The surface this binder covers is a patch of short helices, strand segments and loops, where methionines and other nonpolar side chains lie among histidines and acidic residues. It belongs to the target, subunit IIA of a PTS sugar transporter from an unclassified Enterococcus.

Target sequence: MFNVFKKSKTNNQNESQVIYAMISGYLKPITQVADDVFSAKMMGDGFAIEPSDNVIYAPSDGEIISIFPTKHAITLKLSNGAEILIHIGIDTVELEGEPFTILVNAGDSVSRQTPLAEVNFEQIKQAQKVTDVLFIITNSDQYLLKPNEVNTGNVELGSQVLNLARK

The binder is a nanobody, numbered sequentially along its chain rather than by an antibody scheme.

Starting design: QVQLVEYGGGSVQAGGYLRLSCVASGSISSIVVTGWYRQAPGKERELVASILSSGNTQYADSVKGRFTISRDNAKNTVYLQMNSLKPEDTAVYYCAAVRYFRGRPDYWGQGTQVTVSS

Here is the predicted structure of the unmutated complex.
């Protein structure tokens, strides 16, 4: 006799999902990004990390949906249905992929232990562009963020940043 | 080049409704998000609502539950349905579009006045 039936009183076994820091650095709310579109949440709620390392990992369990041709952005769908845009730097589409080495393919299953990209952040800085690594929930109206805003400050890769609870 | 044109502004009494349209023409395939901004006299321009090419929507807290953004791809048109209008909603409303996940809207409409009288 399985206890799975009693645990599945809801229609969604993945109602809540922990989000982990994708890279070590300085964590801040999306509203503090020096970019009017992202900071206004025009693309969704989220956070940014000012990186102190050069490998970006998946923020939680999910599937890679797409990799942009210019390699500056990756989309993934988390196990609880959250649609995530990982955007590397600001205006870095203009670098035409040069700083980025993508380590995954569309369709790959990922976890917080899966590297997504190696990034030459010094090349981004030399191009006079912001290096912030953005985590954006493009369907954020369907989720409660706990906390509503991330705690600012230094984080290590794999630290818990927030929890996404399905509404 | 993308051109955005707004329609549907006007004057209404508090509690009323309006529907704004933003018609896009030109090289629209690279647009990833379209949104409505508003600017009241003496205030900074603020985002009201946005719709991504995926269909996902975002709303300012001040309009949640009252305004609905939607898209008709056949007409290249984004709508803003504004219900339960308040005098505080009085502003010029601008359509804006963003290409390639850039940090700023690439294109703006000319704006349409919405006036809500008490």
């Amino acid at each position: 006799m399985f206890n799975v039936f009693k645990k599945s009183k809801t229609n969604n076994q993945n109602e809540s999902q922990v989000i982990y820091a994708m890279i070590s650095g300085y964590l801040k709310p999306i509203t503090q990004v020096a970019d009017d579109v992202f900071s206004a949440k025009m693309m969704g709620d989220g956070f940014a990390i000012e990186p102190s390392d050069n490998v970006i990992y998946a923020p939680s369990d999910g599937e890679i949906i797409s990799i942009f041709p210019t390699k500056h952005a990756i989309t993934l769908k988390l196990s609880n249905g959250a649609e995530i845009l990982i955007h590397i730097g600001i205006d870095t589409v203009e670098l035409e992929g040069e700083p980025f080495t993508i380590l995954v393919n569309a369709g790959d299953s990922v976890s917080r232990q899966t590297p997504l990209a190696e990034v030459n952040f010094e090349q981004i800085k030399q191009a006079q562009k912001v290096t912030d690594v953005l985590f954006i929930i493009t369907n954020s109206d369907q989720y409660l963020l706990k906390p509503n805003e991330v705690n600012t400050g230094n984080v290590e890769l794999g630290s818990q940043v927030l929890n996404l609870a399905r509404k | 080049q993308v051109q955005l044109v707004e329609y549907g502004g006007g004057s209404v009494q508090a509690g009323g409704y309006l529907r704004l349209s933003c018609v896009a023409s030109g090289s629209i395939s690279s647009i990833v998000v379209t949104g409505w901004y508003r600017q009241a006299p003496g205030k900074e321009r603020e985002l009201v609502a946005s719709i991504l090419s995926s269909g996902n929507t975002q709303y300012a807290d001040s309009v949640k539950g009252r305004f609905t953004i939607s898209r008709d791809n056949a007409k290249n048109t984004v709508y803003l349905q504004m219900n339960s209008l308040k005098p505080e909603d009085t502003a010029v409303y601008y359509c804006a579009a963003v290409r390639y996940f850039r940090g700023r809207p690439d294109y703006w409409g000319q704006g349409t006045q919405v006036t809500v009288s008490s």

Every structure and binding outcome here is computed, and nothing has been measured.

At the start, the binder's CDR1, CDR2 and neighbouring framework gather around target M42 and M43. CDR2 also hydrogen-bonds to target E83 and T138, while CDR3 reaches target V37, F68, L85, H87 and E94. Each trial alters the working design, the best so far, and is compared with it.

Trial 1 is V33F, in CDR1, and the modelled interface is plausibly about as stable as before. Valine lies against target M42 and M43; the larger phenylalanine keeps both and reaches target V37. The pose shifts, however, and binder Y37 and S50 lose their packing against target M42 while contacts form elsewhere. The gains and losses seem to cancel, and valine stays.

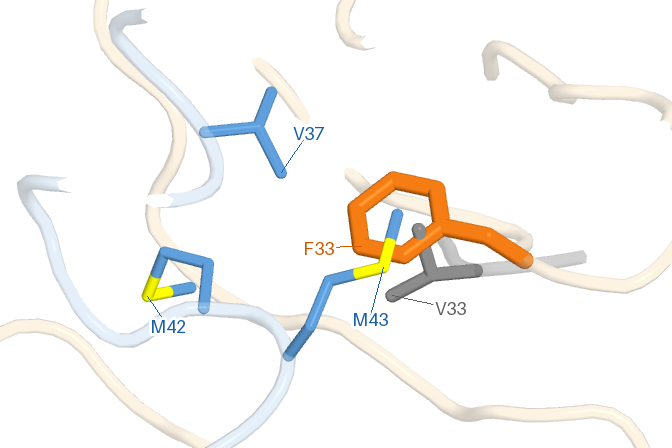
V33F with target V37, M42 and M43, showing the old side chain in gray, the new one in orange and target residues in blue. These views use one predicted model apiece and draw its polar contacts as dashes; the text goes by what most predictions agree on, which may be fewer bonds.

Trial 2 is S50H/Y100Q, which brings a large predicted loss in affinity. Binder S50, in CDR2, rests against target M42 and hydrogen-bonds to its backbone, whereas Y100, in CDR3, only grazes target H72. The variant cannot be placed reliably, so its contacts are unknown. A histidine ring may not fit where serine does, but the two changes are not separated.

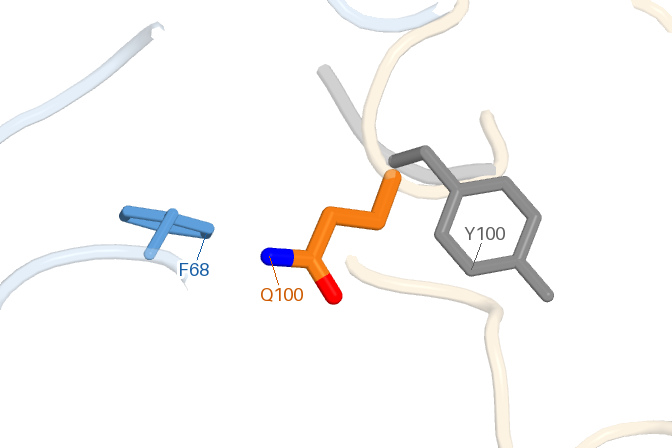
Y100Q near target F68, with the variant laid onto the earlier design's pose.

Trial 3 is V33L/S50N, and predicted binding is greatly diminished. Both original residues touch target M42, and no dependable pose emerges for their replacements. Since position 33 accepts phenylalanine, suspicion falls on position 50. Asparagine can form hydrogen bonds, but probably not with the short reach of a serine hydroxyl.

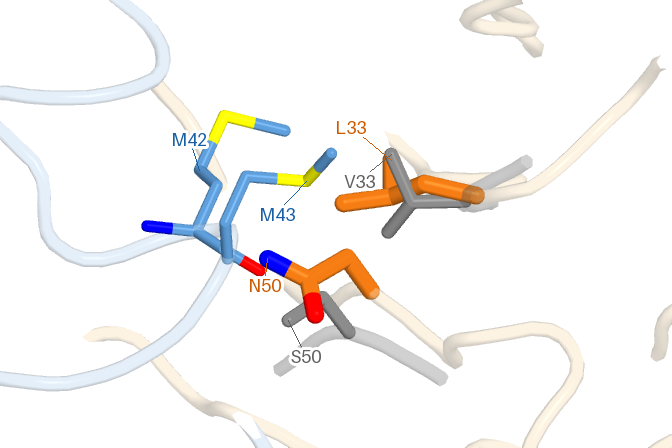
V33L/S50N beside target M42 and M43.

Trial 4 is L52I/F101W, which the model says weakens the interface. In CDR2, isoleucine keeps leucine's contact with target T138. In CDR3, tryptophan keeps phenylalanine's contacts with target M43, F68 and L85, but the backbone hydrogen bond to target H87 disappears. The bigger ring may displace the loop, though L52I could share the cost.

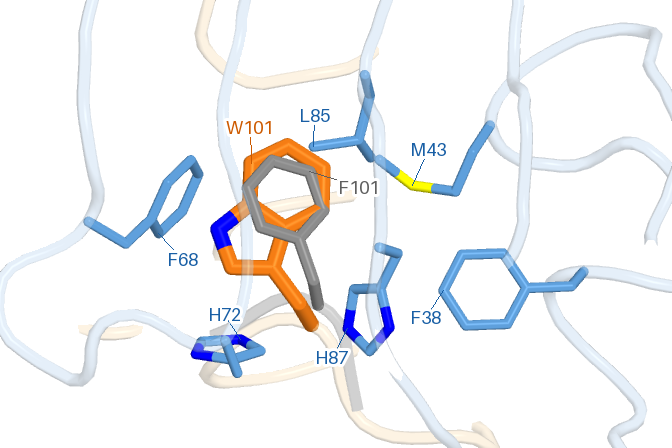
F101W among target F38, M43, F68, H72, L85 and H87.

Trial 5 is S50M/F101L, and with these in the sequence affinity is expected to be far lower. The binding arrangement becomes uncertain. Leucine retains the nonpolar character that suits target M43, F68 and L85, whereas methionine adds length and removes the hydroxyl that bonds to target M42. That makes S50M the likelier cause.

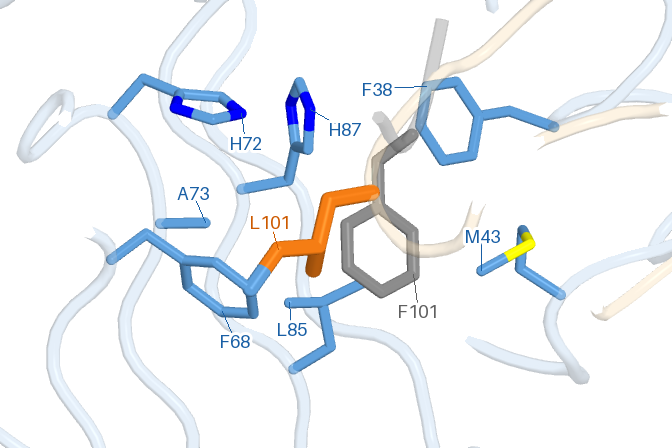
F101L with target F38, M43, F68, H72, A73, L85 and H87.

Trial 6, S50L/F101M, is predicted to reduce affinity sharply compared with the working design. Again there is no trustworthy pose. Flexible methionine is a reasonable match for the greasy surroundings of position 101, but leucine at 50 has no side-chain donor for the backbone of target M42. The working design is still the starting sequence.

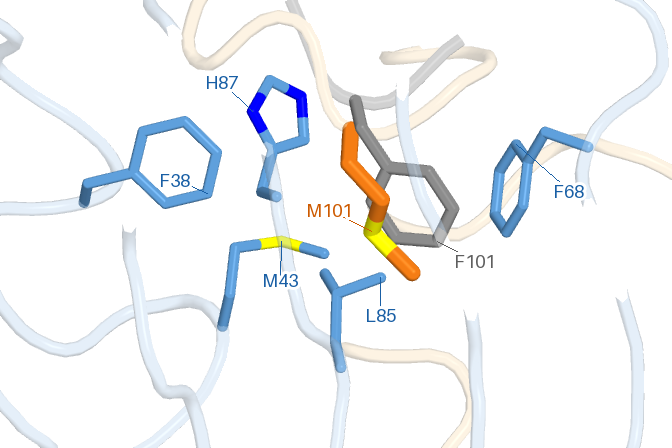
F101M with target F38, M43, F68, L85 and H87.

Trial 7 is V33I/N56S, after which the modelled interface is plausibly much less stable. Binder N56, in CDR2, hydrogen-bonds to target E83 and to both the side chain and backbone of T138, and lies against N139. Serine may be too short to span these partners. With no reliable pose, though, an effect of isoleucine beside the target's methionines cannot be excluded.

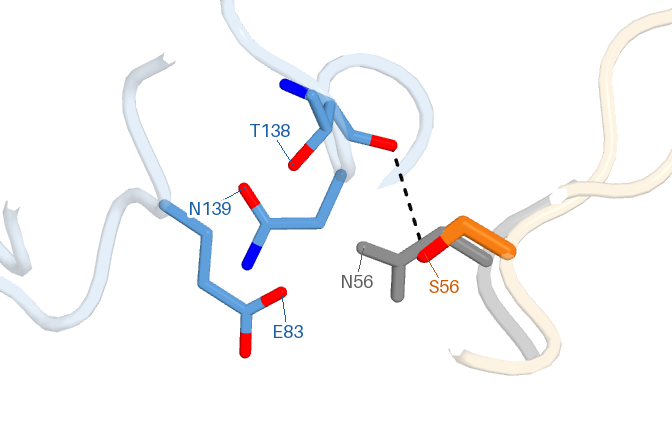
N56S near target E83, T138 and N139.

Trial 8 is G35L/R104K, which yields a large predicted gain in affinity. Glycine in CDR1 hardly meets target M42, while leucine nestles against both M42 and V37, apparently filling an empty nonpolar space. In CDR3, arginine only brushes target D35 and V37, while lysine forms a salt bridge with target D91.

Neighbours adjust too: binder V33 and Y37 give up target M42, binder Q58 picks it up, and binder L47 trades target A40 for V37. Either change could supply much of the gain, and both enter the working design.

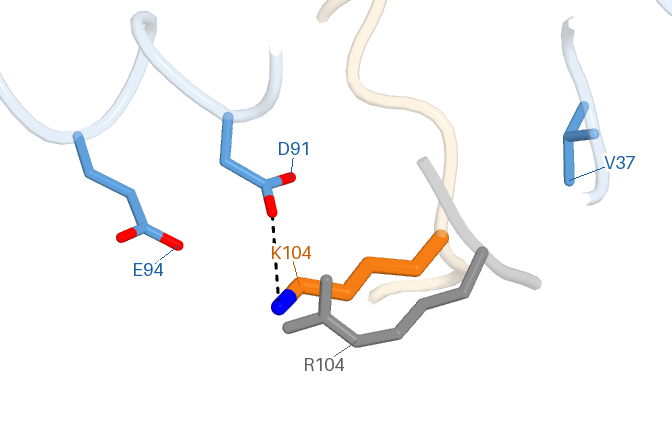
R104K with target V37, D91 and E94.

Trial 9 is S53G/N56L, and predicted binding falls steeply. Binder S53 has no lasting target contact, although glycine there could loosen CDR2. Leucine at 56 is close to asparagine in size but cannot make its hydrogen bonds to target E83 and T138. The complex is not modelled with confidence, so losing those bonds is only the likeliest explanation.

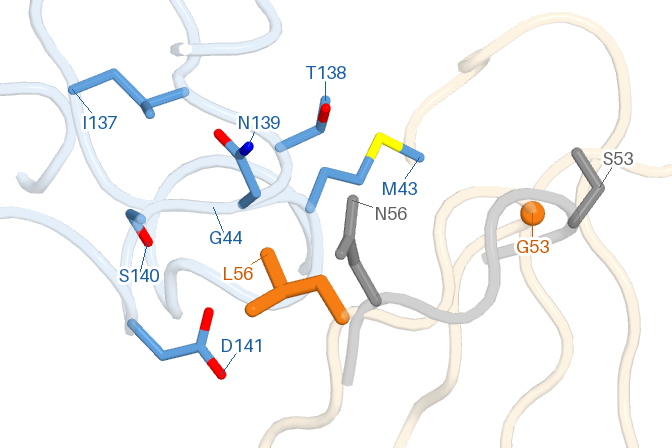
S53G/N56L with target M43, G44, I137, T138, N139, S140 and D141.

Trial 10 is L35I/L52K, which the model says badly weakens the interface. No credible pose is found. Isoleucine branches closer to the backbone and may fit poorly against target V37 and M42, while lysine puts a charge where leucine lay against target T138. Either could be responsible.

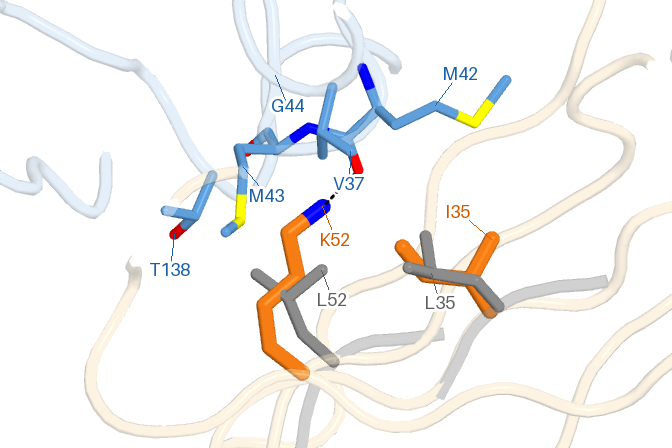
L35I/L52K with target V37, M42, M43, G44 and T138.

Trial 11 is G103R, in CDR3, and once it is in place the expected affinity is lower. Glycine sits lightly by target D35, V37 and F38. Arginine instead lies against target D91 and bonds to it through its own backbone, while binder K104 loses its salt bridge to that aspartate. New packing by binder L52 and F101 does not compensate. The added arginine seems to displace an existing charge pair without making one of its own.

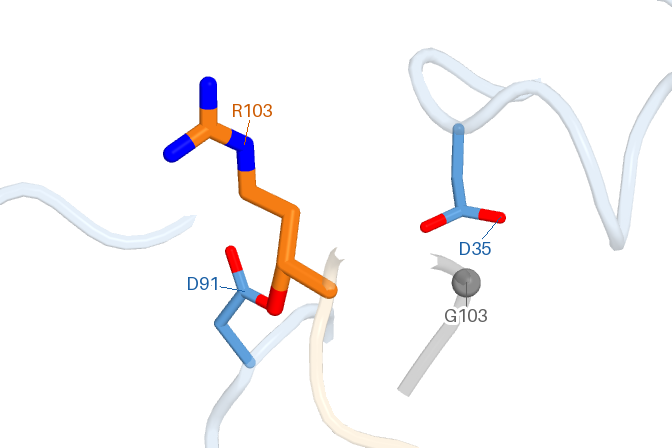
G103R near target D35 and D91, with the old binder laid onto the new pose.

Trial 12, Y100N/F101L, is predicted to enhance affinity over the working design. Asparagine gives up tyrosine's packing against target V93, only skimming it and H72. Leucine preserves phenylalanine's contacts with target M43, F68 and L85 and the backbone bond to H87, and binder L52 now reaches target M43. These modest differences do not clearly explain the gain. Both changes are kept, and leucine's acceptance here strengthens the case against S50M in trial 5.

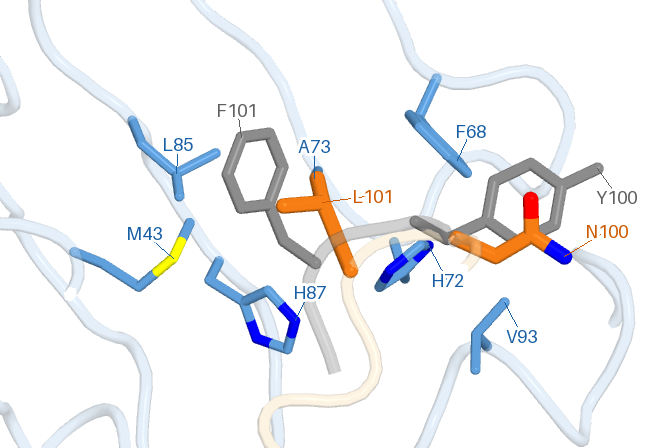
Y100N/F101L with target M43, F68, H72, A73, L85, H87 and V93.

Trial 13 is S50K, and the modelled interface is plausibly far less stable. The binder no longer settles into a reliable pose, and this time position 50 alone is responsible. Every replacement tried there, whether polar, nonpolar or charged, is larger than serine. The inference is that this spot beside target M42 has room only for a small side chain, ideally one that bonds to the backbone.

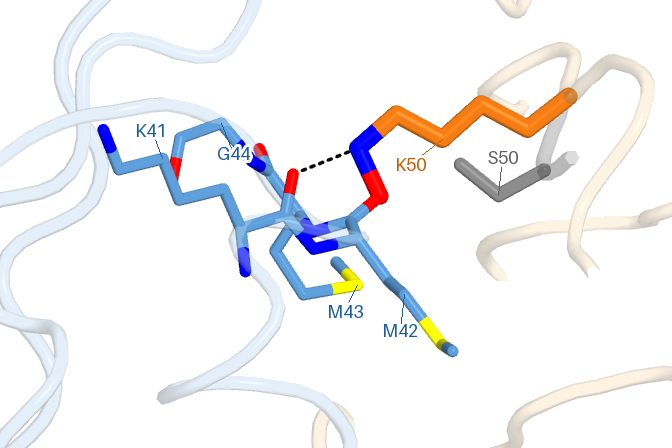
S50K with target K41, M42, M43 and G44.

Trial 14 is N100L, with essentially no change in predicted affinity. Leucine turns asparagine's glancing contacts into packing against target V93 and a backbone hydrogen bond to target H72. These bring no clear benefit, suggesting that the side chain at 100 matters little. Asparagine stays.

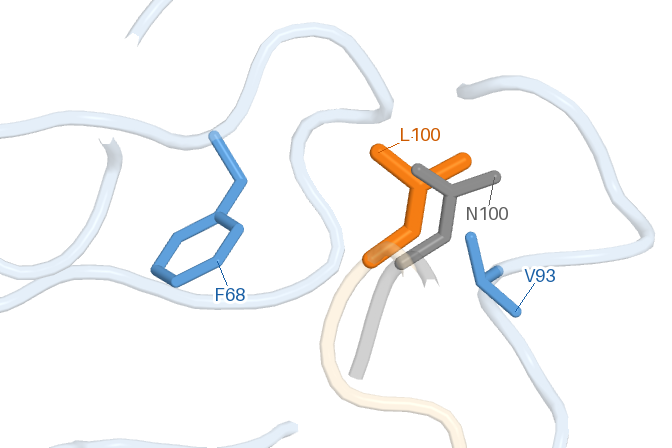
N100L beside target F68 and V93.

Trial 15 is N100G/L101F, and predicted binding is roughly preserved. Glycine bonds to target H72 through its backbone, which needs no side chain. Phenylalanine keeps leucine's contacts and adds target A73, but binder L52 leaves target M43 and binder K104 loses its bridge to target D91. The exchange appears even, and the working design is unchanged.

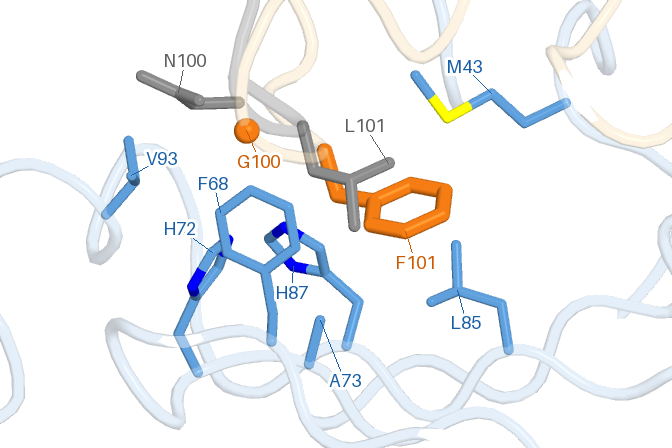
N100G/L101F with target M43, F68, H72, A73, L85, H87 and V93.

Trial 16 is V32T, in CDR1, which the model says strengthens the interface. Threonine has valine's shape with a hydroxyl replacing a methyl, and both residues only graze target F68. The differences lie elsewhere: binder R102 gains a salt bridge with target D91, binder L47 regains target A40, and binder L52 loses target M43. The effect is probably indirect, as the residue's own contacts do not account for it. T32 joins the working design.

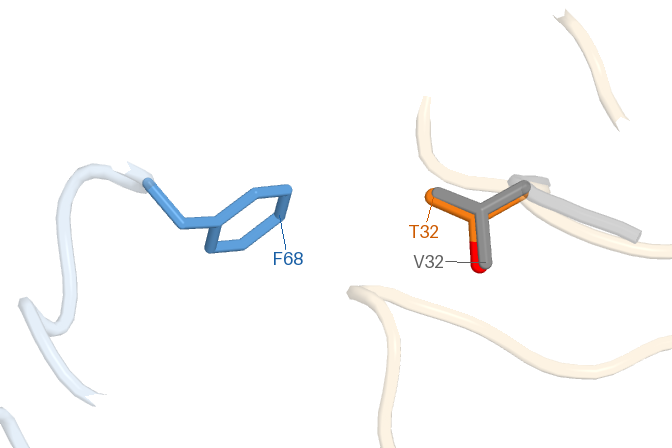
V32T near target F68.

Trial 17 is L101E/G103I, and with these in place the expected affinity is about unchanged. Glutamate keeps target F68 and H72 but leaves L85 and H87, reaching instead to P69 and hydrogen-bonding to T70. Isoleucine, where glycine made little contact, presses against target V37, F38, M43 and H87. Meanwhile binder L35 loses target V37, and binder N100 loses target F68 and H72. Isoleucine may be taking over the nonpolar role that position 101 surrenders. Neither change is kept.

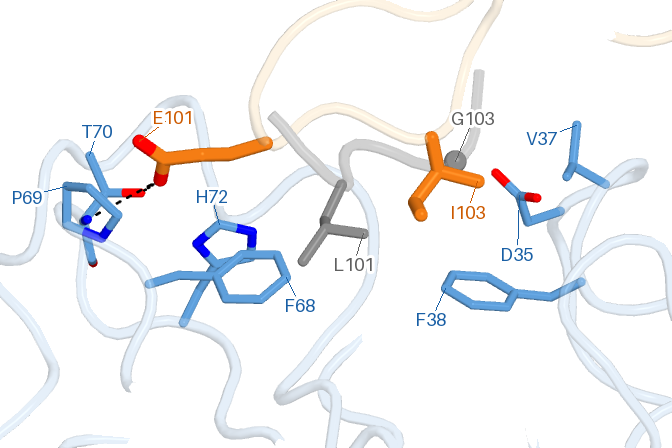
L101E/G103I with target D35, V37, F38, F68, P69, T70 and H72.

The best design overall is the one from trial 16, carrying V32T/G35L/Y100N/F101L/R104K. It is predicted to bind far better than the start, with a confidently modelled interface.

Final design: QVQLVEYGGGSVQAGGYLRLSCVASGSISSITVTLWYRQAPGKERELVASILSSGNTQYADSVKGRFTISRDNAKNTVYLQMNSLKPEDTAVYYCAAVRNLRGKPDYWGQGTQVTVSS

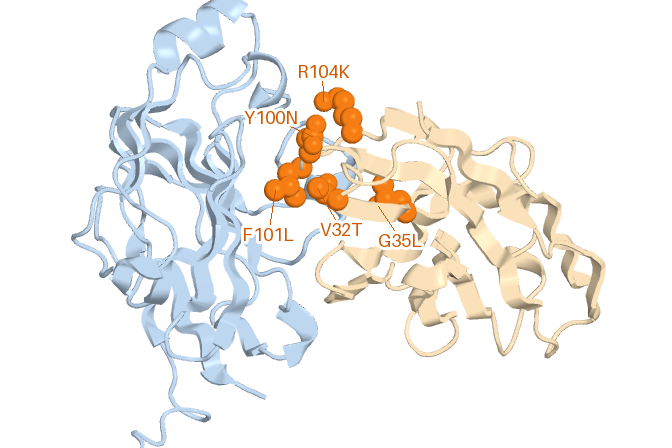
The whole final complex, with the target in pale blue, the binder in pale orange and side chains that differ from the start as orange spheres.

For this target, the predictions favor nonpolar cover over its V37, M42 and M43, supplied by binder V33, L35 and L47. They favor a small serine at binder position 50, bonded to the backbone of target M42, and asparagine at 56, linking target E83 and T138, with L52 alongside. In CDR3, leucine or phenylalanine at 101 suits target F68 and L85 while the loop's backbone bonds to H72 and H87. Positive side chains at 102 and 104 meet the target's acidic D35, D91 and E94. Threonine is preferred to valine at 32, and position 100 is permissive.

Above all, the predictions argue against enlarging binder position 50, and also against arginine at 103. Replacing N56 or L52, putting isoleucine at 35 and putting tryptophan at 101 look risky too, although each appears only alongside another change.